How does a small protein grip a surface where nonpolar patches lie among charges? The target is a polymerase nucleotidyl transferase domain-containing protein from Spirochaetota, and its site is a helix that mixes both kinds of side chain, bordered by acidic loops. A binder must cover the nonpolar parts without stranding charges away from water or a partner.

Target sequence: MDPAVSYFSTLLRKKLSSNLKEVMLFGSRAREDHHEGSDYDFLIILDRKNKDIIKLIREIEIDFLNKYDTVSASIIYDESEWEKRKTFPIGINILREGKKI

Starting design, a 90-residue helical minibinder: NERIRRRYRKLRGQVRLLATILQENGVFESEDEIEVEIKDEYEEIKDAFDEIAEEYADGQLDDDLGEKIEALIERTKALLRFVARELLRR

All structures and effects on binding here come from computer prediction, with nothing measured. Each variant is made from, and compared with, the best design so far, called the template. Edited residues always belong to the binder.

## Variant 1: Ala84

The first edit is Ala84 to Lys, in helix 3, where the alanine rests against target Ile62. The prediction flags a large loss of affinity, and no reliable bound arrangement emerges. A long, charged side chain probably fits poorly where a methyl group meets a nonpolar surface.

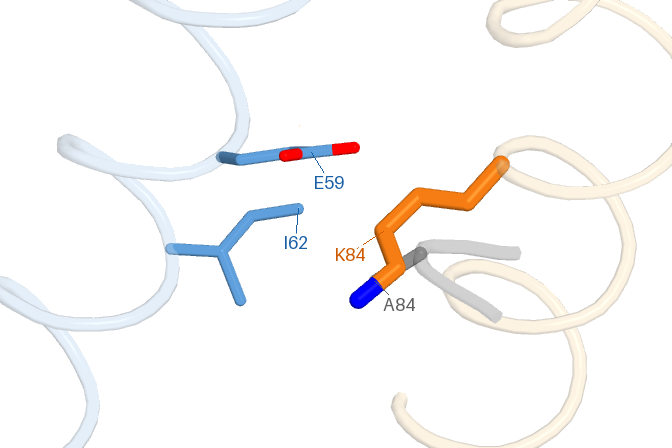
Ala84 to Lys near target Glu59 and Ile62, with the old side chain gray, the new one orange and target residues blue. The close-ups each come from a single predicted structure, whose polar contacts are dashed; the text counts only contacts that most of the models share.

## Variant 2: Glu24

Glu24 to Gly removes a helix 1 side chain that forms a salt bridge with target Arg58. Predicted binding falls far below the template's, and the binder's placement becomes uncertain. Glycine cannot pair with the arginine and may also loosen the helix.

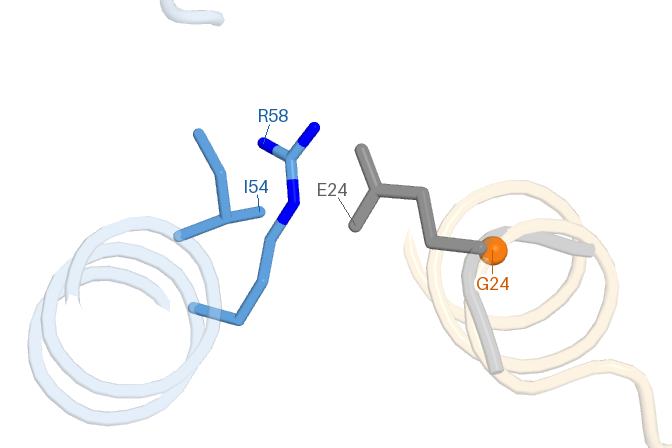
Glu24 to Gly, with target Ile54 and Arg58.

## Variant 3: Glu24

Glu24 to Phe offers target Arg58 an aromatic ring in place of its salt-bridge partner. This variant shows greatly reduced predicted binding, with no trustworthy docking. Rings can stack against arginine, but here that apparently cannot replace the negative charge.

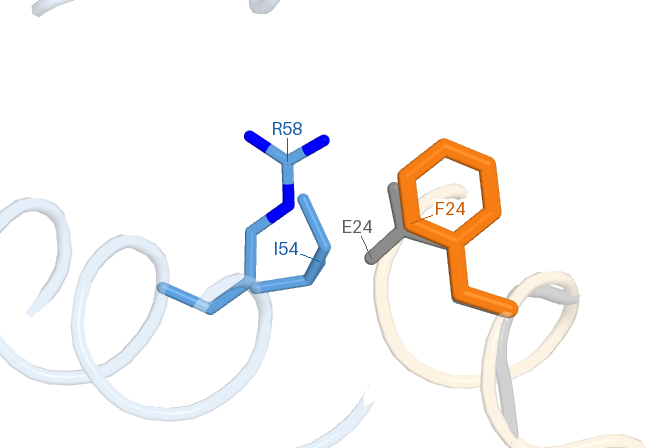
Glu24 to Phe, overlaid on the template's pose beside target Ile54 and Arg58.

## Variant 4: Leu17 and Asn25

Helix 1 receives Leu17 to Val and Asn25 to Asp. The leucine lies against target Glu61, while the asparagine only grazes target Lys55. Computed affinity turns out much lower, and the complex is poorly defined. Valine is shorter and less suited to helices, which could matter, but the two edits cannot be judged separately.

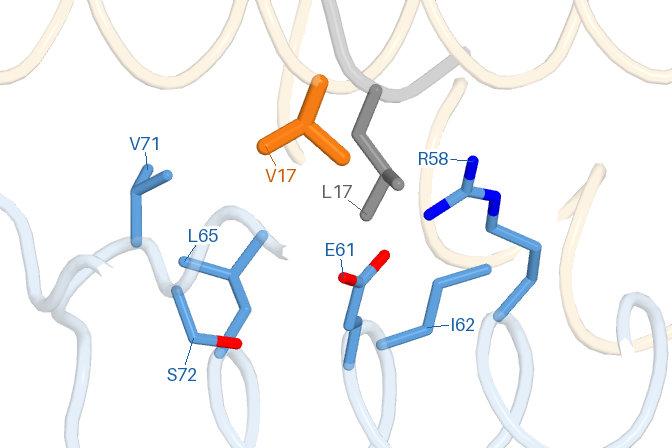
Leu17 to Val, with target Arg58, Glu61, Ile62, Leu65, Val71 and Ser72.

## Variant 5: Ile21

Ile21 to Trp enlarges a helix 1 residue that nestles against target Arg58 and Ile62. A steep drop in affinity is predicted, with no convincing fit between the chains. Both side chains are hydrophobic, so the likely trouble is the bulk of the indole ring.

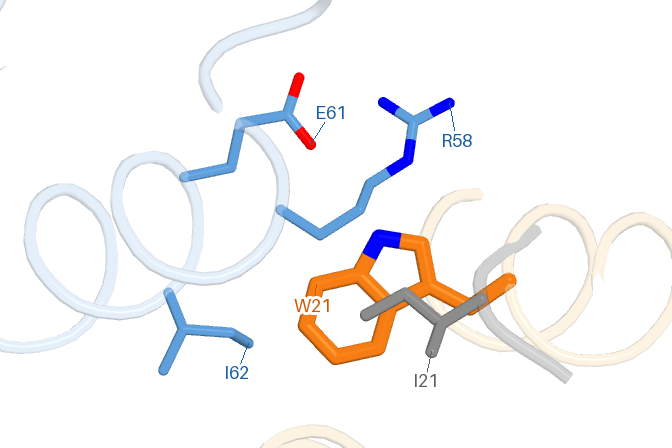
Ile21 to Trp, with target Arg58, Glu61 and Ile62.

## Variant 6: Arg3 and Lys10

This variant combines Arg3 to His with Lys10 to Leu, both in helix 1. Arg3 has no lasting target contact, whereas Lys10 leans on target Asp69 and forms a salt bridge with it. Modelled binding improves greatly, and both edits enter the template.

His3 also makes no stable contact, while Leu10 settles against target Leu65, Asp69 and Thr70. Broader packing may be worth more than an exposed salt bridge, particularly as binder Arg7 offers Asp69 another partner. Neither edit is tested alone, however, so the gain belongs to the pair.

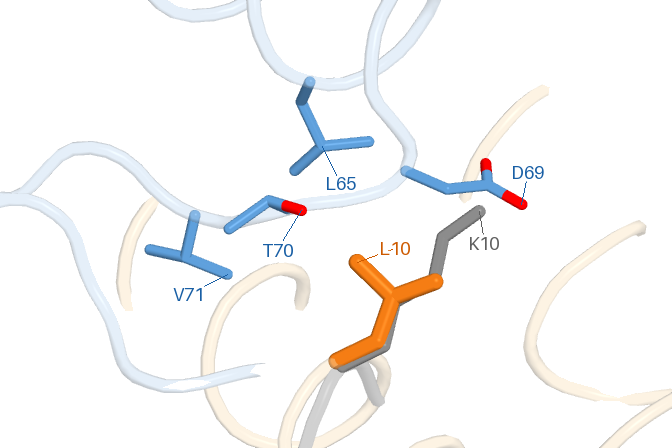
Lys10 to Leu, with target Leu65, Asp69, Thr70 and Val71.

## Variant 7: Glu43

Glu43 to Leu alters a helix 2 residue with no regular target contact. Predicted binding is essentially unchanged, and the template stays. The leucine does not engage the target either, which probably explains the indifference.

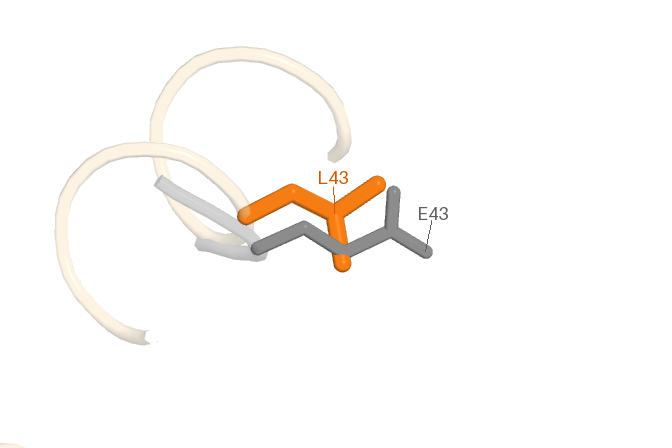
Glu43 to Leu, with no target residue close enough to draw.

## Variant 8: Ala84

Ala84 to Lys returns on the current template, where the alanine only brushes target Glu59 and Ile62. Computed affinity turns out far lower, with no dependable binding geometry. Light contact evidently need not mean room for a long, charged residue.

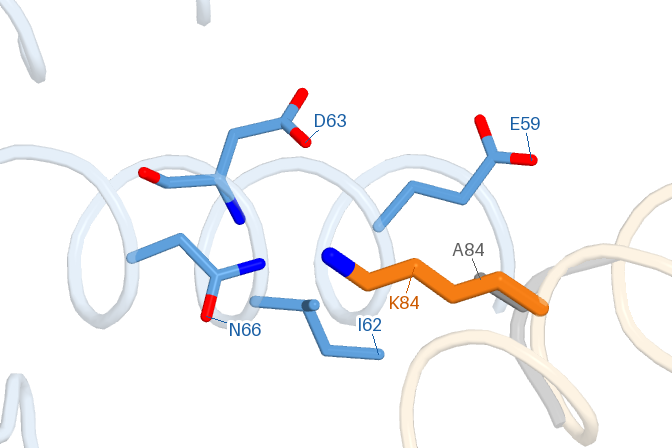
Ala84 to Lys, overlaid on the template's pose beside target Glu59, Ile62, Asp63 and Asn66.

## Variant 9: Glu24 and Leu87

Glu24 to Tyr accompanies Leu87 to Asp. The glutamate pairs with target Arg58, and the leucine, in helix 3, skims target Lys55. The prediction flags a severe loss of affinity and cannot place the binder with confidence. Losing the salt bridge fits the earlier results at position 24, though Asp87 may contribute.

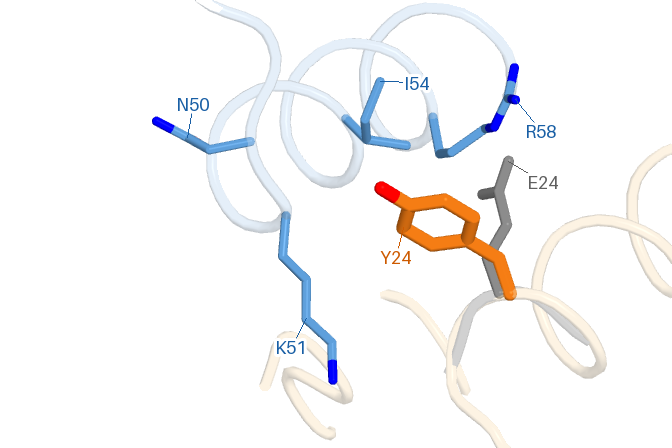
Glu24 to Tyr, overlaid on the template's pose beside target Asn50, Lys51, Ile54 and Arg58.

## Variant 10: Leu88

Leu88 to Tyr changes a helix 3 residue that lies across target Lys55, Arg58 and Glu59. The result is a large predicted step back from the template. Tyrosine keeps Lys55 and Glu59 but loses Arg58. These charged residues have nonpolar stems, and branched leucine seems to fit among them better than a flat ring.

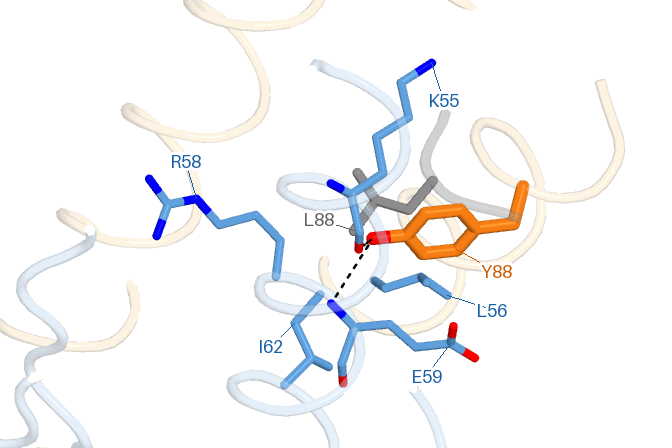
Leu88 to Tyr, with target Lys55, Leu56, Arg58, Glu59 and Ile62.

## Variant 11: Arg6

Arg6 to Gly removes a helix 1 side chain that presses against the target loop at Glu36 and Gly37. The variant shows improved predicted binding and becomes the template, carrying His3, Gly6 and Leu10.

Gly6 hardly meets the loop, but other contacts shift. Binder His3 gains a hydrogen bond to target Glu36, binder Arg9 packs against target Gly37, and binder Ala84 rests on target Ile62 again. Meanwhile, binder Leu10 and Leu17 lose their packing on target Leu65 and Ile62, respectively. Removing bulk plausibly lets the neighbouring residues approach the loop.

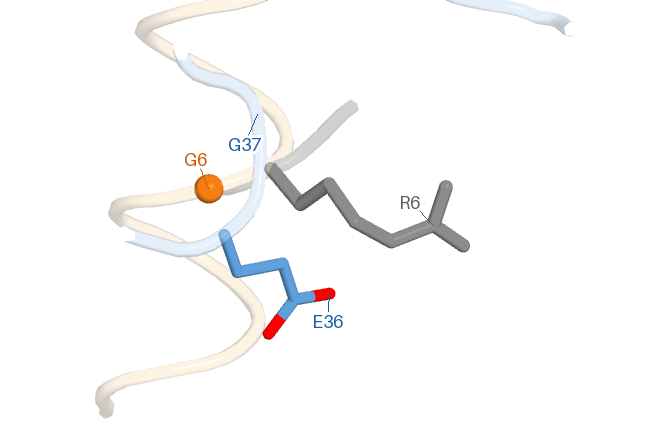
Arg6 to Gly, with target Glu36 and Gly37.

## Variant 12: Glu37 and Ala84

Glu37 to Lys, at a helix 2 position without steady target contact, joins Ala84 to Lys, where the alanine sits against target Ile62. Expected affinity turns out much lower, and no well-defined complex forms. Lys84 is the likelier cause, given its effect alone on earlier templates, while the role of Lys37 is unknown.

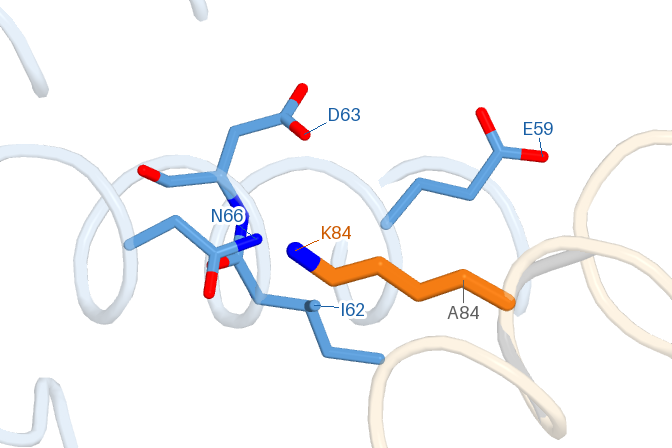
Ala84 to Lys, overlaid on the template's pose beside target Glu59, Ile62, Asp63 and Asn66.

## Variant 13: Arg7 and Leu88

The edits are Arg7 to Pro and Leu88 to Met. The arginine forms a salt bridge with target Asp69, and the leucine covers target Lys55, Arg58 and Glu59. A large loss of affinity is predicted.

Pro7 has no sustained contact, and Met88 misses Arg58. Binder His3 also loses its hydrogen bond to target Glu36, which now has the like-charged binder Glu2 nearby. Proline may distort the start of helix 1, but either edit could be costly.

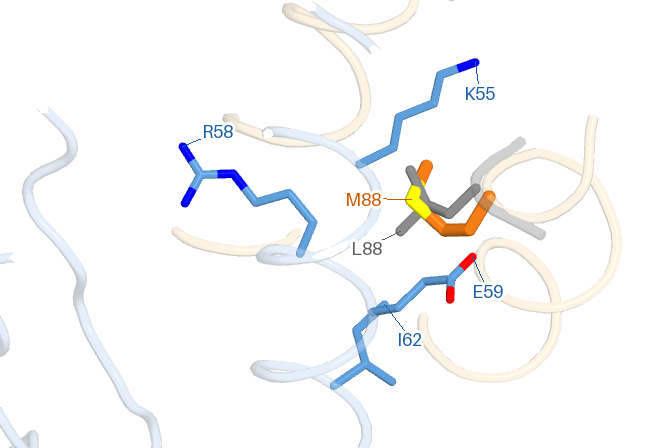
Leu88 to Met, with target Lys55, Arg58, Glu59 and Ile62.

## Variant 14: Glu24

Glu24 to His puts an imidazole where the carboxylate pairs with target Arg58. Modelled binding ends up far behind the template's. The histidine packs against target Ile54, and the salt bridge is gone. Every replacement tried here lacks the negative charge, which suggests that the charge is what matters.

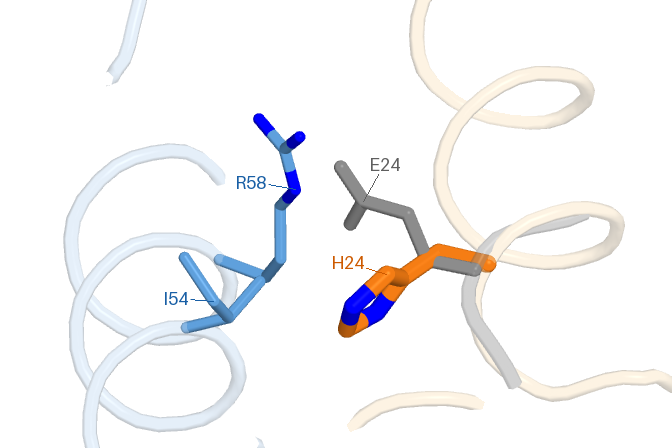
Glu24 to His, with target Ile54 and Arg58.

## Variant 15: Arg81 and Leu88

Helix 3 takes Arg81 to His and Leu88 to Lys. Arg81 lightly touches target Asn66, while Leu88 spans target Lys55, Arg58 and Glu59. This variant shows sharply reduced predicted binding.

His81 packs against Asn66 and hydrogen-bonds to it, and binder Arg90 no longer sits close to the like-charged Lys55. Lys88, however, retains only a glancing contact with Glu59. The lost leucine packing probably outweighs those apparent benefits, although the edits are not separated.

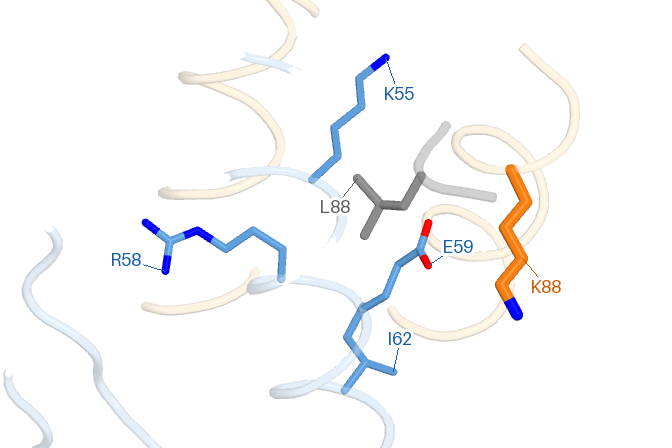
Leu88 to Lys, with target Lys55, Arg58, Glu59 and Ile62.

## Variant 16: Glu67

Glu67 to Arg reverses a charge in helix 3 at a position with no persistent target contact. Computed affinity turns out about the same, so the edit is not kept. The arginine finds no target partner, presumably because it lies outside the interface.

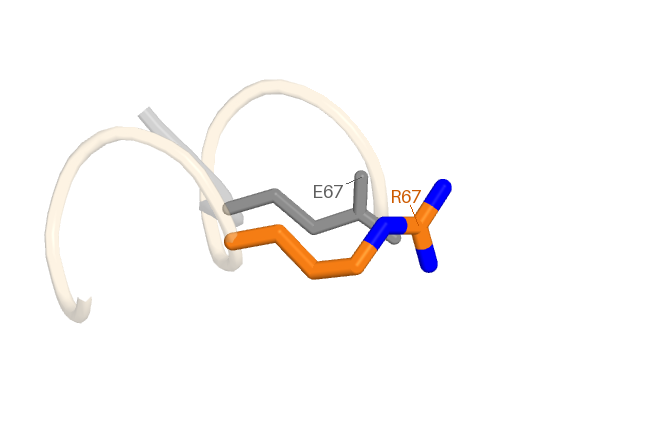
Glu67 to Arg, with no target residue close enough to draw.

## Variant 17: Ala84

Ala84 to Ser adds a hydroxyl to the methyl group resting on target Ile62. The prediction indicates little change in affinity, and the template keeps alanine. Serine makes only light contact with target Glu59 and Ile62. Set beside the lysine variants, this suggests that the position tolerates some polarity in a small, uncharged residue.

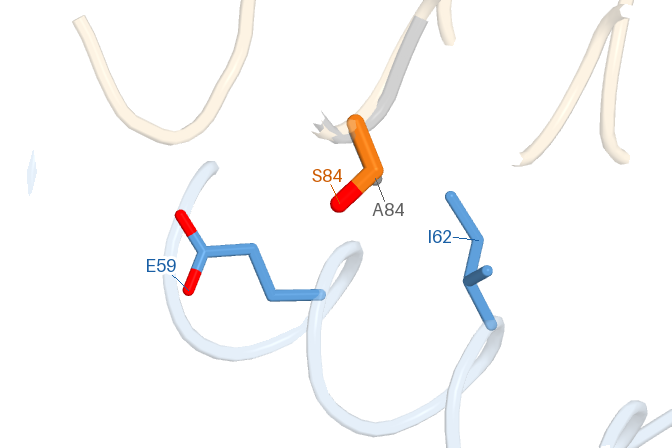
Ala84 to Ser, with target Glu59 and Ile62.

## Variant 18: Gly6 and Gly13

Gly6 to Arg and Gly13 to Ala add side chains to helix 1. Gly6 just reaches target Glu36 and Gly37, and Gly13 grazes target Asp39 and Val71. Predicted binding falls below the template's, and neither edit is kept.

Arg6 packs against Gly37 and Ala13 against Val71. However, binder His3 loses its hydrogen bond to target Glu36, and binder Arg9 loses both its packing on target His35 and its hydrogen bond to the Glu36 backbone. This fits the idea that arginine at position 6 obstructs its neighbours, though Ala13 may share responsibility.

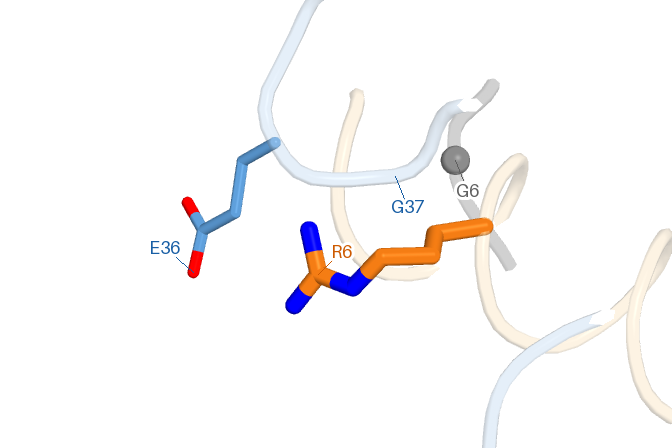
Gly6 to Arg, with target Glu36 and Gly37.

## What this target wants

The best design overall is variant 11, which carries Arg3 to His, Arg6 to Gly and Lys10 to Leu. Its interface is confidently modelled, and it is predicted to bind far better than the starting design.

Final sequence: NEHIRGRYRLLRGQVRLLATILQENGVFESEDEIEVEIKDEYEEIKDAFDEIAEEYADGQLDDDLGEKIEALIERTKALLRFVARELLRR

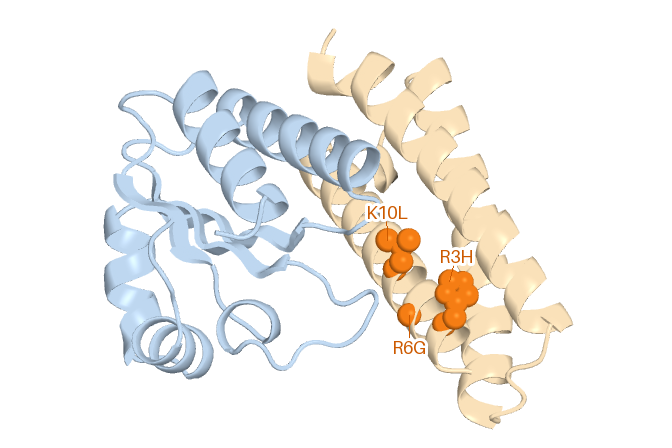
The whole final complex, with the target pale blue, the binder pale orange and side chains that differ from the start as orange spheres.

Along the target helix, the predictions favor medium-sized aliphatic side chains and a well-placed negative charge. Binder Ile21 covers target Arg58 and Ile62, binder Leu88 fits among target Lys55, Arg58 and Glu59, and binder Glu24 pairs with Arg58. Position 84, facing target Ile62, suits a small residue such as alanine or serine. Binder Gln14, Leu17 and Leu80 add packing, and binder Arg89 forms salt bridges with target Glu59 and Asp63, though none of these is tested alone.

At the target loops, the predictions favor glycine over arginine at binder position 6, with His3 and Arg9 hydrogen-bonding to target Glu36. Binder Leu10, favored together with His3, packs against target Asp69 and Thr70, while binder Arg7 and Lys77 pair with Asp69.

The predictions argue against removing the charge at binder position 24, placing large rings at 21 or 88, and putting lysine at 84. With less certainty, they also disfavor methionine or lysine at 88 and proline at 7. The edits at 43 and 67, away from the interface, offer no predicted gain.